# Variants of a minibinder against glutathione S-transferase U19

Target, glutathione S-transferase U19: MANEVILLDFWPSMFGMRTRIALREKGVEFEYREEDLRNKSPLLLQMNPIHKKIPVLIHNGKPVNESIIQVQYIDEVWSHKNPILPSDPYLRAQARFWADFIDKKLYDAQRKVWATKGEEQEAGKKDFIEILKTLESELGDKPYFSGDDFGYVDIALIGFYTWFPAYEKFANFSIESEVPKLIAWVKKCLQRESVAKSLPDPEKVTEFVSELRKKFVPE

Starting binder: SKRVLKDAEELREMVRKYVKNNFKNDKKDKGDDDDSDDVDESEYDDEQKELLRLTDDLVDGIAKNGEPNAKQDNDALKAYMDLFIGR

Co-folded model of the target and the binder:
Amino acid sequence: MANEVILLDFWPSMFGMRTRIALREKGVEFEYREEDLRNKSPLLLQMNPIHKKIPVLIHNGKPVNESIIQVQYIDEVWSHKNPILPSDPYLRAQARFWADFIDKKLYDAQRKVWATKGEEQEAGKKDFIEILKTLESELGDKPYFSGDDFGYVDIALIGFYTWFPAYEKFANFSIESEVPKLIAWVKKCLQRESVAKSLPDPEKVTEFVSELRKKFVPE
Amino acid sequence: SKRVLKDAEELREMVRKYVKNNFKNDKKDKGDDDDSDDVDESEYDDEQKELLRLTDDLVDGIAKNGEPNAKQDNDALKAYMDLFIGR
């Protein structure tokens, strides 16, 4: 069966990392295409005309937009390899709840940690730590958020790790000191080939964030 | 350590360039081969126009008051971050 898979992506995007990981968990070969978001390709603009944002999954010429939707699509198309979502409707709903929590709460808080300063940064840092502690409590003593197996919530969250050194640098704190069980979970996820191949070097992400911060935070 | 007018003007130039590049590439995708630097900004979509409006508000606020108000600065940064990072 012919099965062309193209991913339009941006290397430090924690959202693009989700789709990279999902494809690799399924053993799906794909063509990775790096976008310059300062000069977006005509293909990106054609395939995501509503939002014009990465990641864009192109499967047999048909676009799938939004990273969390792409992960569900991948799970459904390649349904017989390493299930990402559970089959039980309640457990599926719980997994989607936590992914939604990450997208709404964690993403907004992390922006304040690196992209602001002073009182706004301190408030964002407190929110960020509280949100990570909420996630750590949900993890509990499980090896993964999804239980014994790596799954949907783990995929939604793990890419944020690549930005942790930048958060620590700009807000002067230790994430491991606040959430040691969550960091143990990160280390476990990094042992997976799908994760190790999909996540960039956090040091390189920190360099990128430092340059971006200079443009948006006056010093 | 407040944002100075020069930094805000450089940011505006950067954002205008990104919006223009992306608009021109979108026109090429639709078969328009006009590669000139003359763009009709009224043809920008709502997101492009809003991003430019937020950038102009930031520059104008600094020029008028010596610094942006917190809402102007936060709105511009939020829009810029959402532009770069994806979904």

All structures and outcomes were computed predictions, and none was confirmed by experiment.

## M81→L

The first mutant replaced M81, in binder helix 3, with a branched leucine. The starting design could not be placed reliably on the target, so M81 had no assignable contacts. The M81→L variant was predicted to bind worse and was dropped. It also lacked a reliable pose, leaving the loss unexplained.

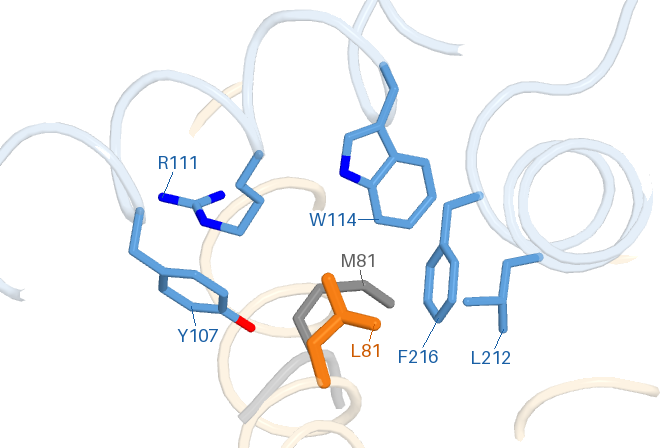
Binder swap M81→L, with the old side chain gray, the new one orange, and target residues Y107, R111, W114, L212 and F216 blue. Throughout, dashed lines are the polar contacts of just the one model drawn; only those that persist from model to model count as bonds in the text.

## D73→R

This swap reversed the charge of D73 in helix 3 of the starting design, where its contacts were likewise unknown. With D73→R in place, the binder was predicted to bind better, and it became the template for further swaps. R73 formed a salt bridge with target E120, packed against target F216 and hydrogen-bonded to the F216 backbone. Removing a carboxylate near the acidic E120 may have mattered as much as adding a positive charge.

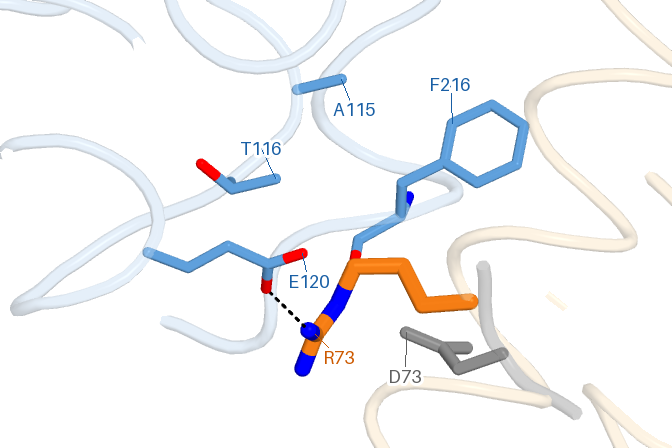
Binder swap D73→R with target A115, T116, E120 and F216.

## Y18→R and L83→A

Binder Y18, in helix 1, lay against target L37, R38 and K40 and hydrogen-bonded to K40. Binder L83, in helix 3, only grazed L37 and K40. Adding Y18→R and L83→A was expected to weaken binding, and neither was kept. The mutant no longer had a dependable pose. Arginine may have been repelled by target R38 and K40, but its effect could not be separated from the loss of the leucine.

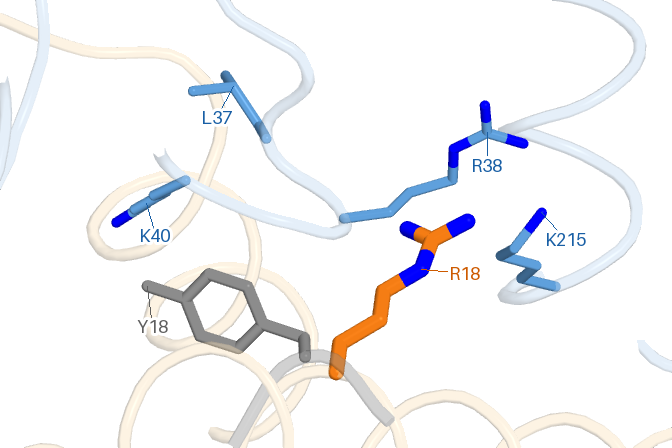
Binder swap Y18→R with target L37, R38, K40 and K215.

## Y18→E and L77→S

Here binder Y18, on the same target loop, became glutamate, while L77 in helix 3 became serine. L77 had packed against target R111, W114, A115 and F216. The computed verdict on the pair was improved binding, and both swaps entered the template.

E18 touched target R38, while S77 stayed against target R111 and F216 and added a hydrogen bond to R111. Elsewhere, binder E47 gained a salt bridge with target K53, and binder R73 lost its bridge to E120 and settled against target K117. An acid beside a basic loop and a small hydroxyl beside an arginine were both plausible benefits, but neither swap was tested alone.

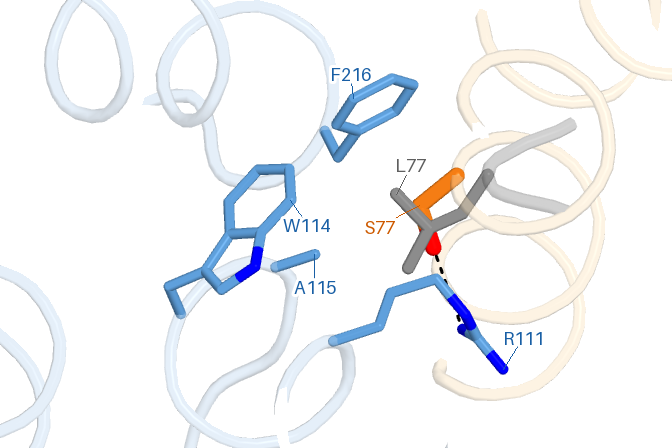
Binder swap L77→S with target R111, W114, A115 and F216.

## R3→K

Binder R3, early in helix 1, made no lasting contact with the target. When R3→K was applied, predicted binding remained about the same, and the template kept arginine. K3 did not engage the target either, as seemed reasonable for a charge-preserving swap outside the interface.

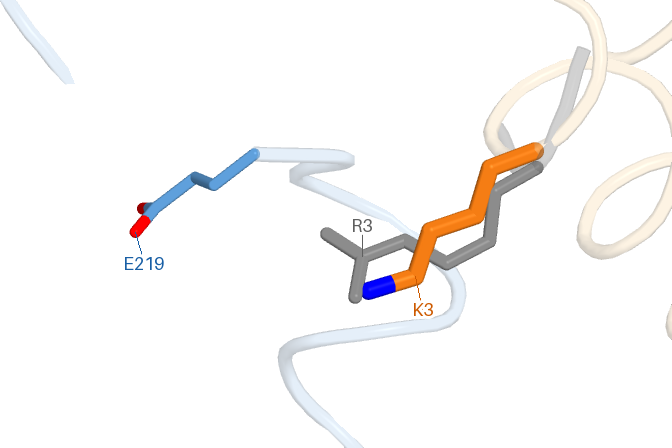
Binder swap R3→K with target E219.

## L11→G

This swap removed the side chain of binder L11, in helix 1, which had rested on target K215. The L11→G variant showed no clear gain or loss in predicted binding and was not retained. G11 had no stable target contact, while binder E18 gained a salt bridge with K215. Either the leucine contributed little or the new pairing made up for it.

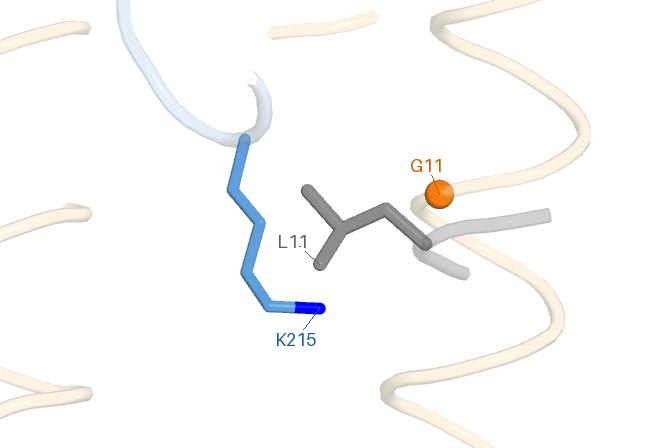
Binder swap L11→G with target K215.

## R73→M

In the template, binder R73 touched target K117, F216 and V217, its positive charge close to that of K117. With R73→M in place, the binder was modelled to bind about equally well, and R73 stayed. M73 packed against target T116, K117 and V217. A positive charge therefore seemed dispensable here, and the position may simply have needed a long side chain that was not acidic.

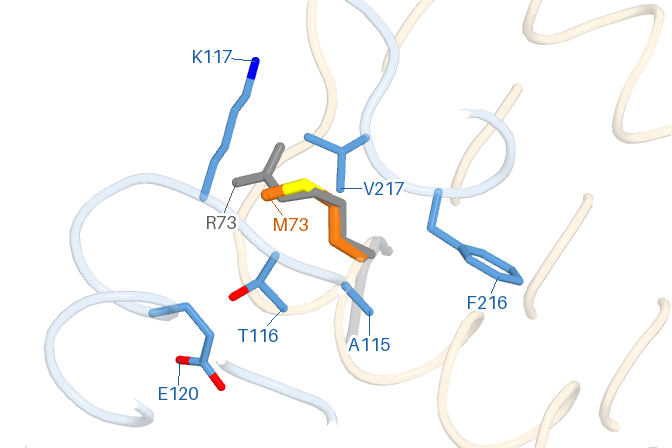
Binder swap R73→M with target T116, K117, E120, F216 and V217.

## A70→L

Binder A70, in helix 3, made only glancing contact with target E120. Introducing A70→L was predicted to make binding weaker, so alanine was retained. L70 merely brushed target K117 and E120, while binder P68 lost contact with target P218 and binder Y80 with target K215. The larger nonpolar group probably gained little among charged neighbours and disturbed the packing nearby.

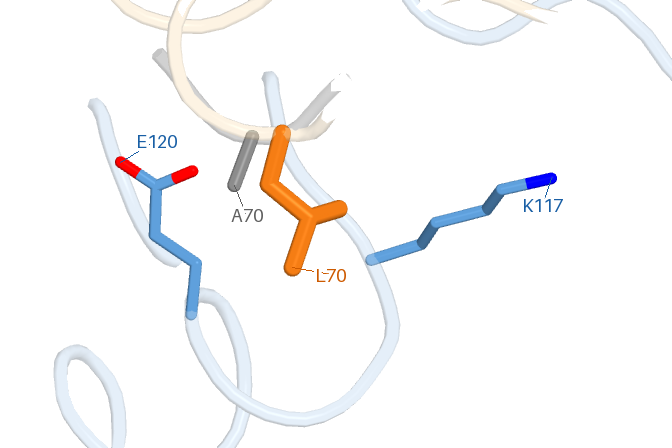
Binder swap A70→L with target K117 and E120.

## D29→A

This mutant placed alanine at binder D29, a helix 1 residue with no persistent target contact. The verdict on D29→A was improved predicted binding, and the mutant became the template. A29 nestled against target P42, L45 and Q46, and its backbone hydrogen-bonded to Q46. A methyl group likely suited this partly nonpolar patch better than a carboxylate, which is costly to strip of water. Alanine also favors helices more than aspartate does.

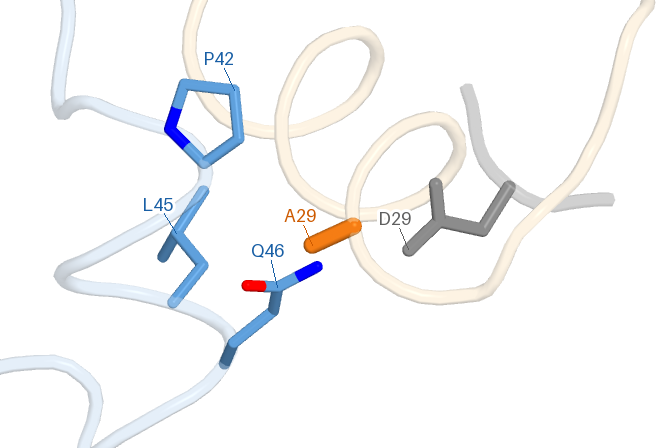
Binder swap D29→A with target P42, L45 and Q46, the old binder superimposed on the new pose.

## P68→S and A70→K

Binder P68, in the loop before helix 3, sat against target P218, and binder A70 now packed against target E120. When P68→S and A70→K were applied together, modelled binding weakened, and both were discarded. S68 had no steady target partner, and K70 touched E120 without forming a salt bridge. Binder Y80 and I85 also lost their respective contacts with target K215 and F208. Either losing the rigid proline or enlarging position 70 could have been responsible.

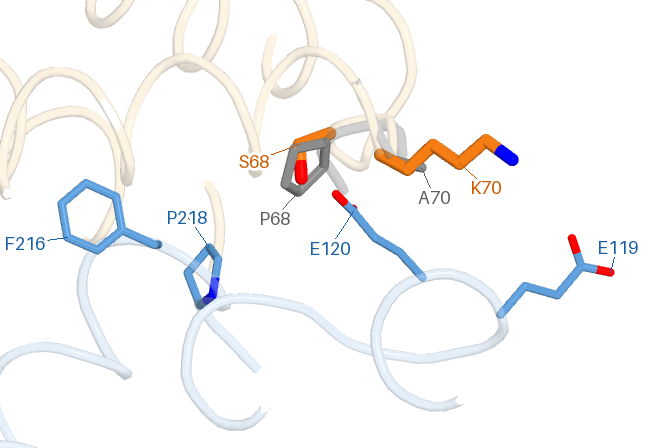
Binder swaps P68→S and A70→K with target E119, E120, F216 and P218.

## L11→F

Binder L11, still resting on target K215, was exchanged for an aromatic residue. The L11→F variant was predicted to bind far better and was adopted as the template. F11 kept the contact with K215 and also reached target F216, although some packing elsewhere was lost, including that of binder A70 on target E120. The ring probably spanned a gap that leucine could not, which would also explain why removing leucine had cost so little.

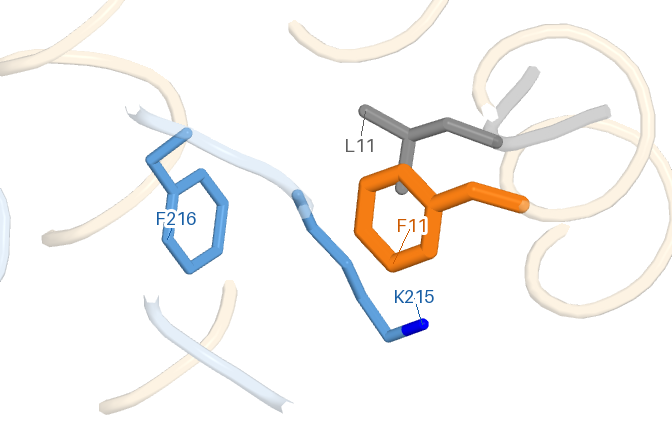
Binder swap L11→F with target K215 and F216.

## V4→E

Binder V4, near the start of helix 1, packed against target P218. With V4→E in place, the binder was predicted to bind far worse, and the template kept valine. E4 scarcely reached target P218 and E219, and binder I62 also lost its hold on P218. The swap likely broke up a small nonpolar cluster around the proline while bringing a negative charge toward the target's acidic end.

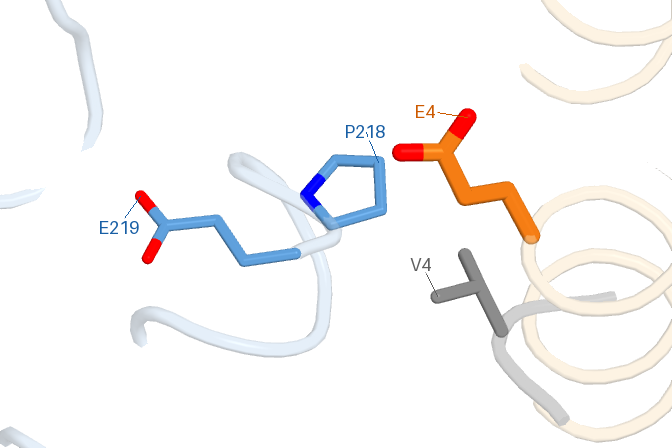
Binder swap V4→E with target P218 and E219.

## S77→Y

Binder S77 hydrogen-bonded to target R111 and lay against both R111 and F216. Adding S77→Y was expected to make binding much weaker, and the swap was rejected. Y77 retained only the F216 contact, and the binder shifted on the target. Binder V4 left target P218 and binder F11 left target K215, although binder E18 gained salt bridges with target R38 and K215. Tyrosine was probably too bulky for this site, and the new charge pairs did not appear to compensate.

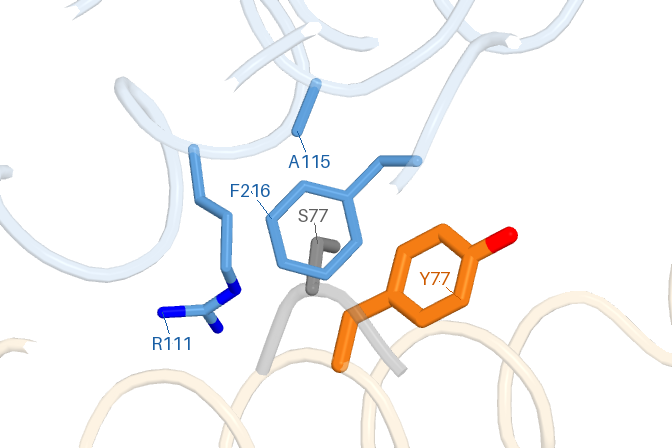
Binder swap S77→Y with target R111, A115 and F216.

## N25→Y

Binder N25, in helix 1, hydrogen-bonded to target N39 and to the backbone of target K40. The computed verdict on N25→Y was essentially unchanged binding, so asparagine remained. Y25 instead packed against target L45 and K52 and hydrogen-bonded to the L45 backbone, while binder N22 lost its bonds to the backbone of target L37 and K40. One set of interactions seemed to have been traded for another of similar worth.

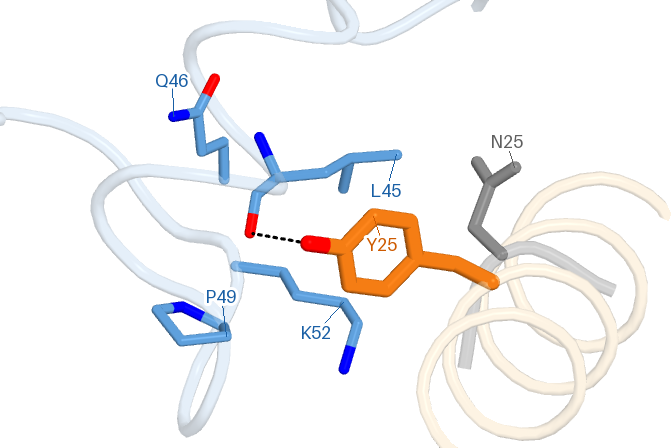
Binder swap N25→Y with target L45, Q46, P49 and K52, the old binder superimposed on the new pose.

## E18→A

Binder E18 leaned on target R38 without forming a salt bridge. When E18→A was applied, predicted binding strengthened, and the swap joined the template. A18 still touched R38, and binder M14 now did too, while binder R87 lost a hydrogen bond to target H51. The negative charge was apparently unnecessary, and a small, helix-favoring residue may have let helix 1 fit more closely against the target loop.

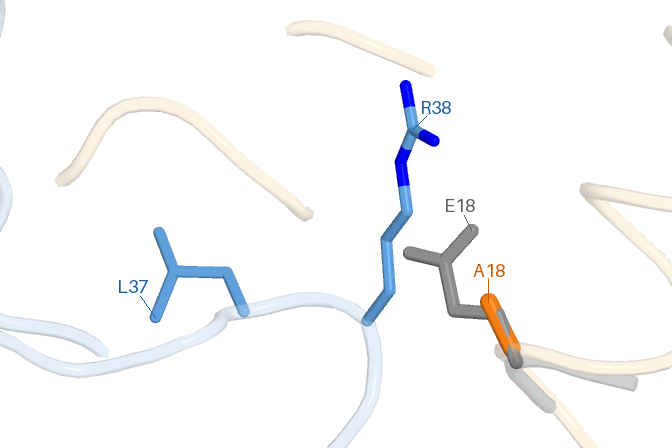
Binder swap E18→A with target L37 and R38.

## K78→Q

This swap neutralized binder K78, a helix 3 residue lying against target R111. The K78→Q variant brought no appreciable change in predicted binding and was not carried forward. Q78 also packed against R111, suggesting that the contact depended little on charge.

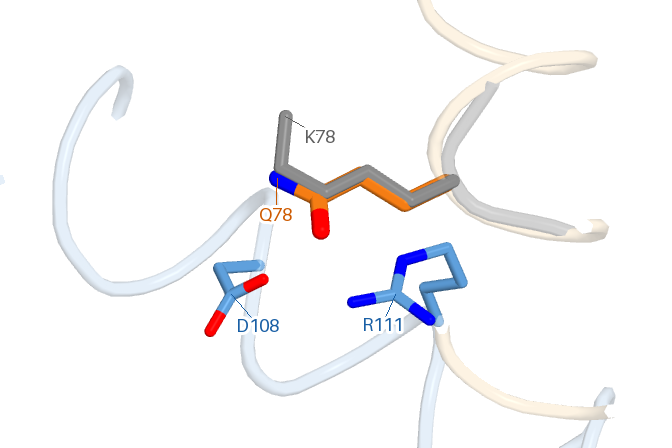
Binder swap K78→Q with target D108 and R111.

## L11→F, Y18→A, D29→A, D73→R and L77→S combined

The best design was the template obtained with E18→A, which differed from the start by L11→F, Y18→A, D29→A, D73→R and L77→S. It was predicted to bind far better than the starting design, with a confidently modelled interface.

Final binder: SKRVLKDAEEFREMVRKAVKNNFKNDKKAKGDDDDSDDVDESEYDDEQKELLRLTDDLVDGIAKNGEPNAKQRNDASKAYMDLFIGR

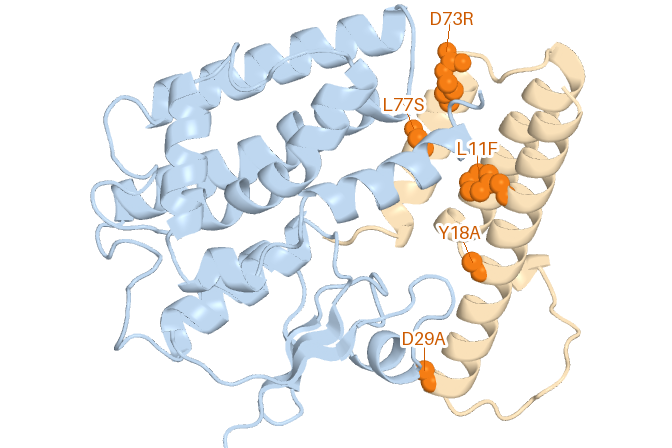
The whole final complex, with the target pale blue, the binder pale orange and the side chains that differ from the start as orange spheres.

The predictions favored nonpolar packing on the target's C-terminal stretch, with an aromatic ring at binder position 11 against K215 and F216, and a compact hydrophobic residue at position 4 joining binder I62 and P68 around target P218. They favored small side chains at binder positions 18, 29, 70 and 77: alanine at the first three, and serine at the last, within hydrogen-bonding reach of target R111. Binder position 73 accepted a long side chain, either basic or neutral, and positions 3, 25 and 78 tolerated the swaps tried.

Other parts of the modelled interface were never varied, so their importance was untested. Binder N22 hydrogen-bonded to the backbone of target L37, N39 and K40, while binder D26, D45 and E47 formed salt bridges with target K52 or K53. Binder Y80 covered target L212 and F216, binder I85 sat among target F10, F15, Y107 and W163, and binder R87 paired with target E66. Binder M81, varied only in the starting design, packed against target R111, W114 and W163.

The predictions weighed most heavily against an acid at binder position 4 and a bulky ring at 77. They also disfavored aspartate at 29 or 73, leucine at 70 or 81, and the pairs Y18→R with L83→A and P68→S with A70→K. Overall, they appeared to reward side chains that fitted the available space more consistently than they rewarded added salt bridges.